Client: My target is a secretion system C-terminal sorting domain-containing protein from an unclassified Chitinophaga, possibly just one domain of it: MNILRLHTQSKLERMMSCQPSILAIQSFRQEADMIEVSAYPNPVSDVLYFDLKHKMGNYTDKVVRAATLTNLEGQLLYQKLFTKGDEYRINIPVALRGMFILKLTDNDGEIHTKKILINKEL

The starting antibody Fv, numbered sequentially along each chain, is: VH: EVQLVESGGGLVQPGGSLRLSCVASGLTSDNSVASWVRQAPGKGLEWVSAILIVTKITYYSDSVKGRFTISRDSSMNTLYLQMDSLRVEDTAVYFCARIPDKGDELPYPLRQPLDYWGQGTLVTVSS VL: QSVVTQPPSVSAAPGQKVTISCSGGSFGSSLSSVSWYQQLPGTAPKLLIYDNNKRPSGIPDRFSGSKSGTSATLDITGLQTGDEADYYCGTWDSSLNAWVFGGGTKLTVL

The two are predicted to dock like this:
């Protein structure tokens, strides 16, 4: 893990002046831990809808900025970007079947994942 | 008009480090894949690395894995290649390249062609 | 050694046709997409063909591509002295998790 913190200082001054930055990072990580992916239908055939929800049902300001699909081997099959107000959905690429990983990148750059089963009809 | 301009090449000794930059202008979408491709003198093209600009998913050729790092700045207009533990066989012209502008939907990002190219920057690794 | 093989050189007279081949296991997937690049002497590569047989805007129709099985071809008709360049095929290889280029073909217009 790469840590980009300013603890080398005039040292106490930087540590103290970095406290807001450290607290923001810690608060961000704690909020991300409470965020889960809601994705439906699962299994999916054609269109997958999704959102980021707070696990306890509380308000969250997390929004989706990107969605990617990868297979279990890590191959990247699809990426869609979103802006504020967009409906969070993707069209499942043709010929995909089986288990995939949906990765949602939020407005803070955090990644949230969910396993998706694709059952395409013939 | 899309333009890519590389810089940061130069002469370096084996075991040394160098950071290349590529500044992009004229692109209409950040939903893109950026790549580094190199060409040793008198030789063919060799793909080096790629990054998805927004999500920062990265890929490396086996020849550079563990030694080179692809990244981009917060504006997403500047692509970097940090090259460490340089070897004589890393001597080449390094090009940056980008896929076509596809808008918000990008199926099979890595299968997209390399549409835009910079002029290249020369890296020479020699004692 | 390149996973993808091209002849090292081809030549023909102005006005004639040449075919440059490109083969390798990287093209065997039904999802593979082959692109071709022209590199004029002293310049950066330029996209010539993508998605096996499609031309970007500005590329004349005397350049055409095709793919069948593990092989792809670039055809150039009405050969001009300005076509003298190195030509590369390329594709993403999912098994290698890497982009691969052929070794390149030098076209000489005699």

How does it sit?

Consultant: All structures and outcomes here are computed by modelling each variant's interface, not measured. In CDR-H3, VH Asp104, Leu106 and Tyr108 pair backbone to backbone with target strand residues Leu81, Gln79 and Leu77. VH Glu105 forms a salt bridge with target Lys80, and VH Pro109 rests against target Leu76 and Tyr78.

From CDR-H2, VH Leu52 and Val54 cover target Leu76 and Leu81, respectively. VH Asn31 and Thr55 hydrogen-bond to target Gln79, and the VL Ser94 backbone to target Gln75.

Client: What does the first step, VH T55I, do?

Consultant: Predicted binding is sharply reduced. Isoleucine replaces the threonine that bonds to target Gln79, and the Fv can no longer be placed reliably. Lost polarity or added bulk could be responsible.

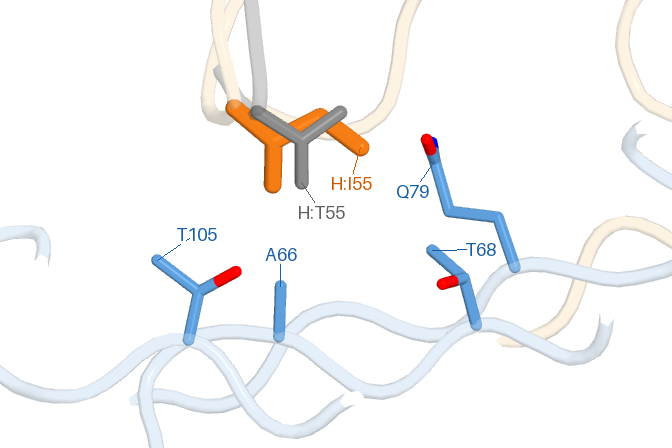
VH T55I near target Ala66, Thr68, Gln79 and Thr105, with the old side chain gray, the new one orange and target residues blue. Throughout, dashed lines are the polar contacts of just the one model drawn; the text follows the consensus of the predictions, so the two can differ.

Client: And VH V54F, next door?

Consultant: The modelled interface improves greatly, making this the running best. Valine reaches only target Leu81, whereas phenylalanine also lies against target Arg65 and Ala66. The larger ring probably buries surface that valine leaves open.

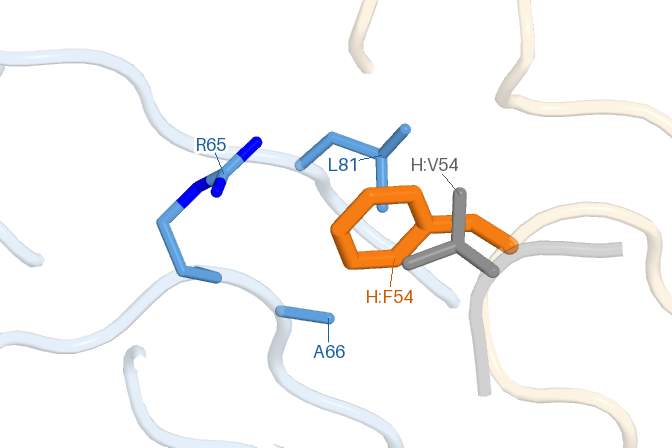
VH V54F with target Arg65, Ala66 and Leu81.

Client: What about VH Y108L?

Consultant: It underperforms the running best in silico. Leucine keeps the backbone pairing and packing with target Leu77, but loses tyrosine's contacts with target Pro93 and Leu96 and its hydrogen bond to the target Val94 backbone. Neighbouring CDR-H3 contacts go too. Leucine presumably lacks the reach and polar tip for this spot.

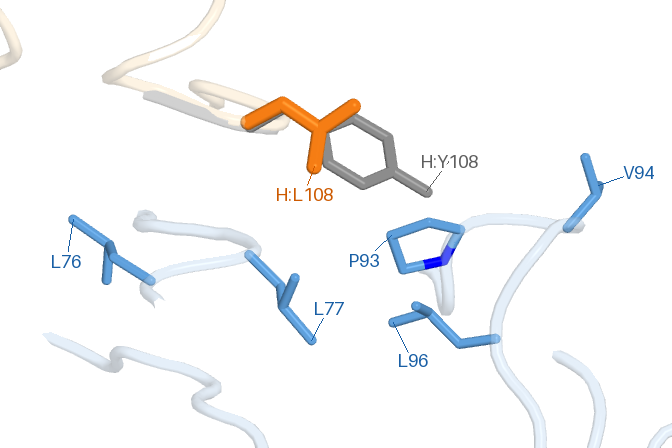
VH Y108L with target Leu77, Pro93, Val94 and Leu96.

Client: How does VH L52G fare?

Consultant: The predicted effect is strongly negative. Glycine removes the side chain covering target Leu76, and no dependable binding mode emerges. That hydrophobic contact may be an anchor, though glycine could also loosen CDR-H2.

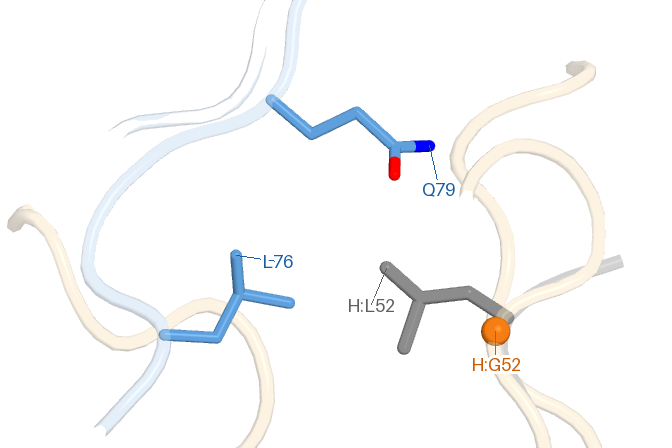
VH L52G laid onto the earlier design's pose, with target Leu76 and Gln79.

Client: And VL S95H, in CDR-L3?

Consultant: Predicted binding is essentially unchanged, so serine stays. It has no consistent target partner, and histidine only grazes target Gln75, suggesting a peripheral position.

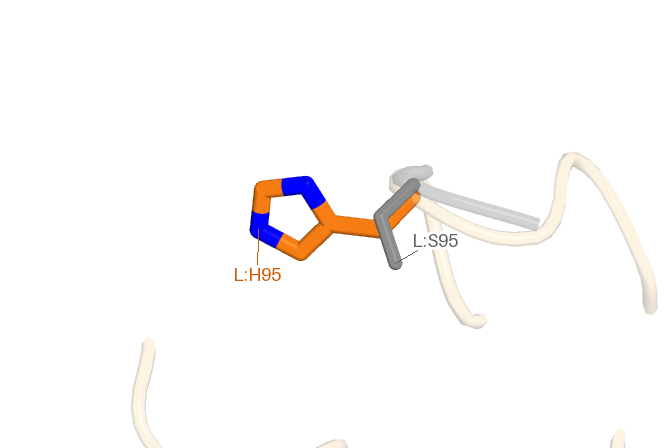
VL S95H, with no target residue close enough to draw.

Client: What happens with VH L106I?

Consultant: This mutation is predicted to diminish binding. The backbone bond to target Gln79 survives, but VH Pro109 loses contact with target Leu77. Isoleucine branches closer to the backbone, which may shift the loop.

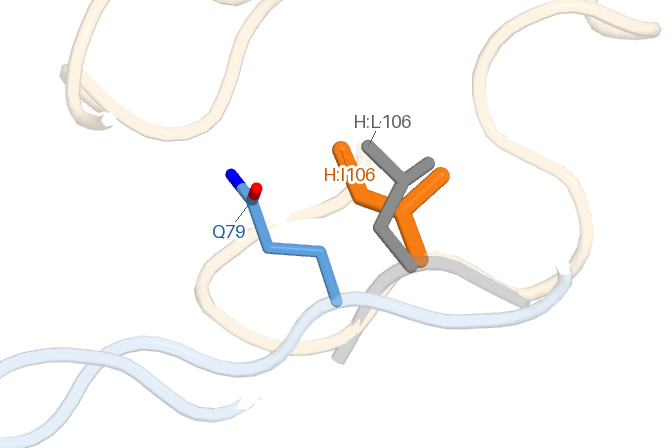
VH L106I with target Gln79.

Client: And VH L110F?

Consultant: The modelled interface deteriorates badly. This CDR-H3 leucine has no persistent target contact, yet with phenylalanine the Fv's placement becomes uncertain. The contacts don't explain it; perhaps the ring disturbs the loop's shape.

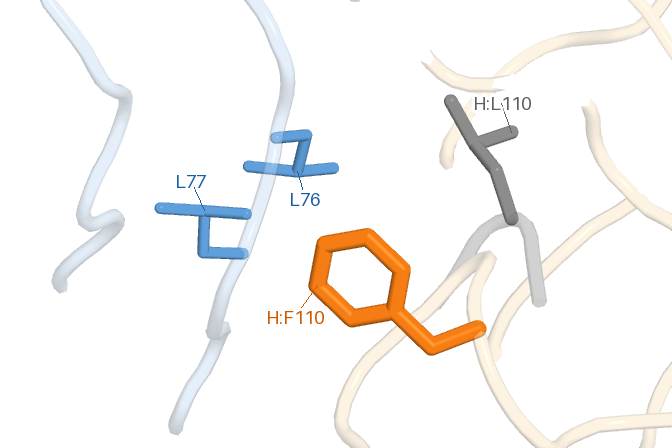
VH L110F laid onto the earlier design's pose, with target Leu76 and Leu77.

Client: What does VH P107L do?

Consultant: Predicted binding is improved, and it joins VH V54F in the running best. Proline lies against target Tyr78, while leucine reaches target Pro93, plausibly a good partner for a longer nonpolar side chain. VL Ser94 also gains a hydrogen bond to target Gln75, although some contacts disappear, including VH Tyr108 with target Pro93 and VH Glu105 with target Asn91.

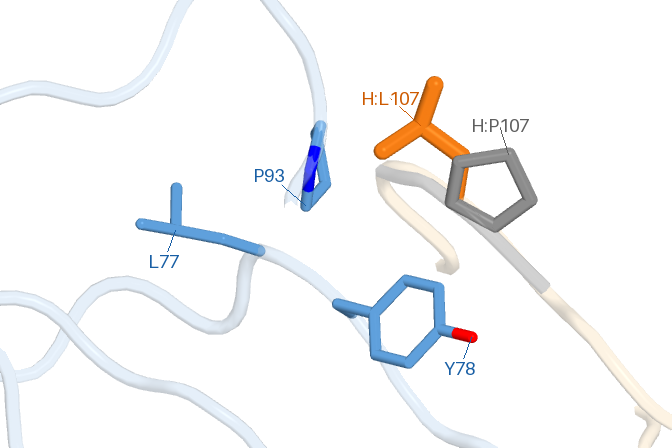
VH P107L with target Leu77, Tyr78 and Pro93.

Client: How about VH Y108F?

Consultant: It underperforms by a wide margin in silico. Both residues pair with and lie against target Leu77, so the contacts offer no explanation. Only the hydroxyl is removed, which suggests that polarity on this ring matters.

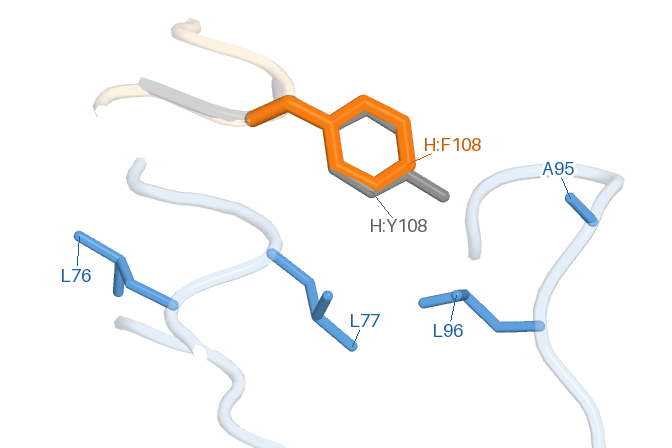
VH Y108F with target Leu76, Leu77, Ala95 and Leu96.

Client: And VH K102Y?

Consultant: The predicted effect is about neutral, and lysine stays. Neither residue engages the target consistently from this part of CDR-H3.

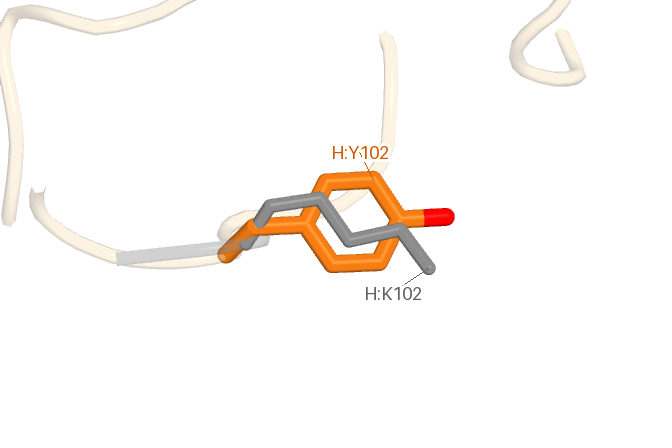
VH K102Y, with no target residue near enough to show.

Client: What about VH D104H + VH P109T + VL S94T?

Consultant: Together they greatly reduce predicted binding. Beforehand, VH Asp104 pairs with target Leu81, VH Pro109 touches target Leu76, and VL Ser94 bonds to target Gln75. Afterwards there is no trustworthy arrangement to inspect. Losing proline's rigidity might matter, but no mutation can be singled out.

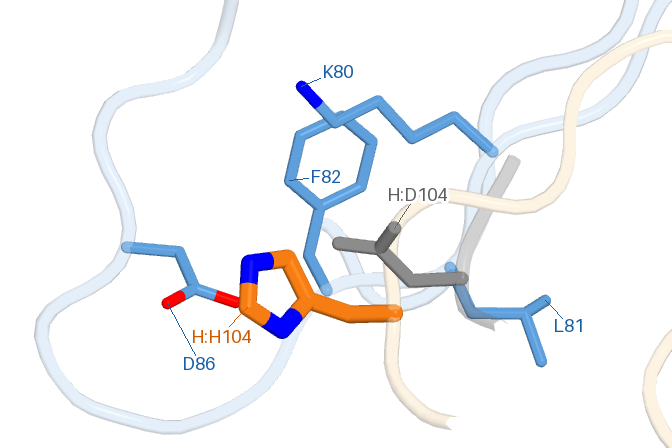
VH D104H with target Lys80, Leu81, Phe82 and Asp86.

Client: And VH Y108T + VH P109V + VL S94D?

Consultant: The modelled interface deteriorates severely. The original residues engage target Leu77, Leu76 and Gln75, respectively, while the variant finds no convincing fit. Like the previous step, this replaces VH Pro109 and VL Ser94, casting suspicion on those changes without isolating either.

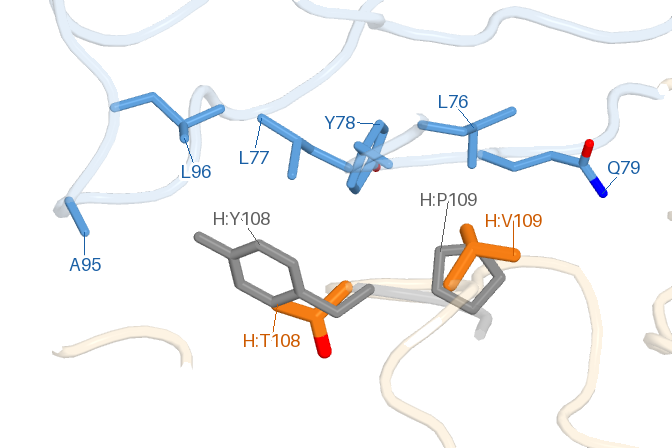
VH Y108T + VH P109V with target Leu76, Leu77, Tyr78 and Leu96.

Client: What comes of VH T55A + VH D104N + VH Y108H?

Consultant: The combination is predicted to boost binding and becomes the running best. VH Ala55 gives up threonine's bond to target Gln79, and its backbone bonds to target Thr105. VH Asn104 keeps the pairing with target Leu81 and adds packing there, while VH His108 preserves the contacts with target Leu77. In CDR-H1, VH Ser32 replaces Asn31 as partner to target Gln79. VH Leu110 now meets target Leu76, though VH Phe54 leaves target Arg65.

Alanine may fit where isoleucine is too bulky, asparagine may ease repulsion from nearby target Asp86, and histidine remains a polar ring. The credit cannot be divided among them.

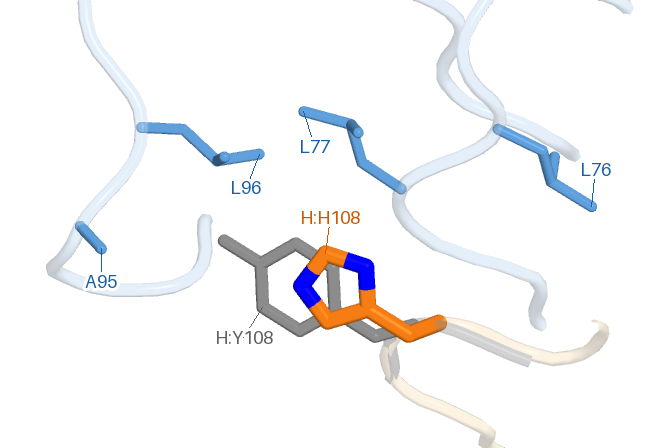
VH Y108H with target Leu76, Leu77, Ala95 and Leu96.

Client: And VH Y59F?

Consultant: Predicted binding stays about level, so the mutation is not kept. This CDR-H2 tyrosine only brushes target Leu76; phenylalanine settles against it without evident benefit.

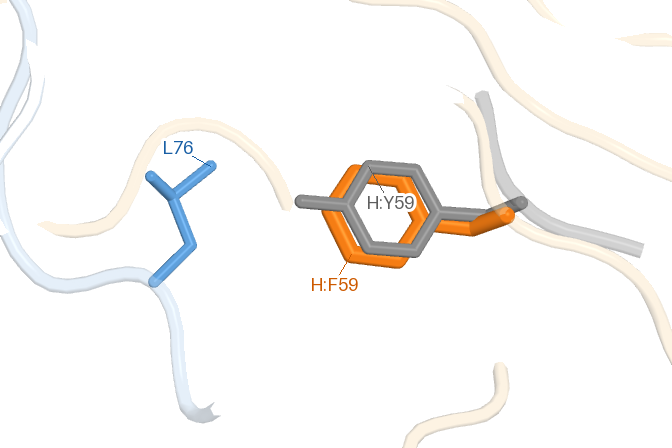
VH Y59F with target Leu76.

Client: Which design is best overall?

Consultant: The one carrying V54F + T55A + D104N + P107L + Y108H, all in VH. It far outperforms the start in silico, with a confidently modelled interface: VH: EVQLVESGGGLVQPGGSLRLSCVASGLTSDNSVASWVRQAPGKGLEWVSAILIFAKITYYSDSVKGRFTISRDSSMNTLYLQMDSLRVEDTAVYFCARIPDKGNELLHPLRQPLDYWGQGTLVTVSS VL: QSVVTQPPSVSAAPGQKVTISCSGGSFGSSLSSVSWYQQLPGTAPKLLIYDNNKRPSGIPDRFSGSKSGTSATLDITGLQTGDEADYYCGTWDSSLNAWVFGGGTKLTVL

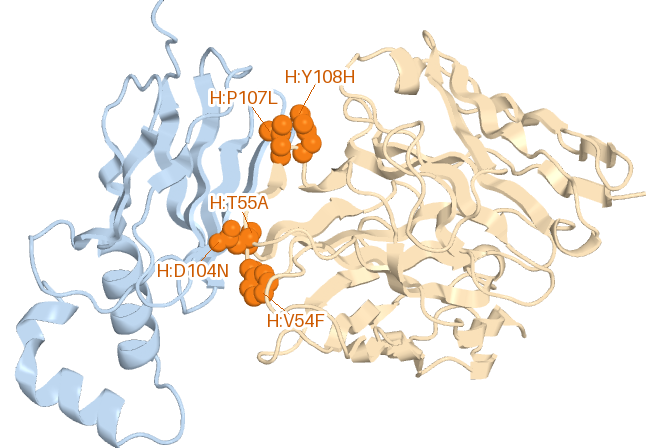
The whole final complex, with the target pale blue, the binder pale orange and side chains that differ from the start as orange spheres.

Client: So what does this target want from a binder?

Consultant: The predictions favor backbone pairing from VH positions 104, 106 and 108 to target Leu81, Gln79 and Leu77, surrounded by nonpolar packing. That means an aromatic at VH 54 for target Leu81, leucine at VH 107 for target Pro93, and VH Leu52, Pro109 and Leu110 around target Leu76. They also favor leucine at VH 106 and a polar ring at VH 108. A small residue at VH 55 and neutral asparagine at VH 104 look suitable, though they appear only in combination.

They argue against isoleucine at VH 55 or 106, glycine at VH 52, phenylalanine at VH 110, and purely nonpolar side chains at VH 108. More tentatively, they favor leaving VH Pro109 and VL Ser94 alone.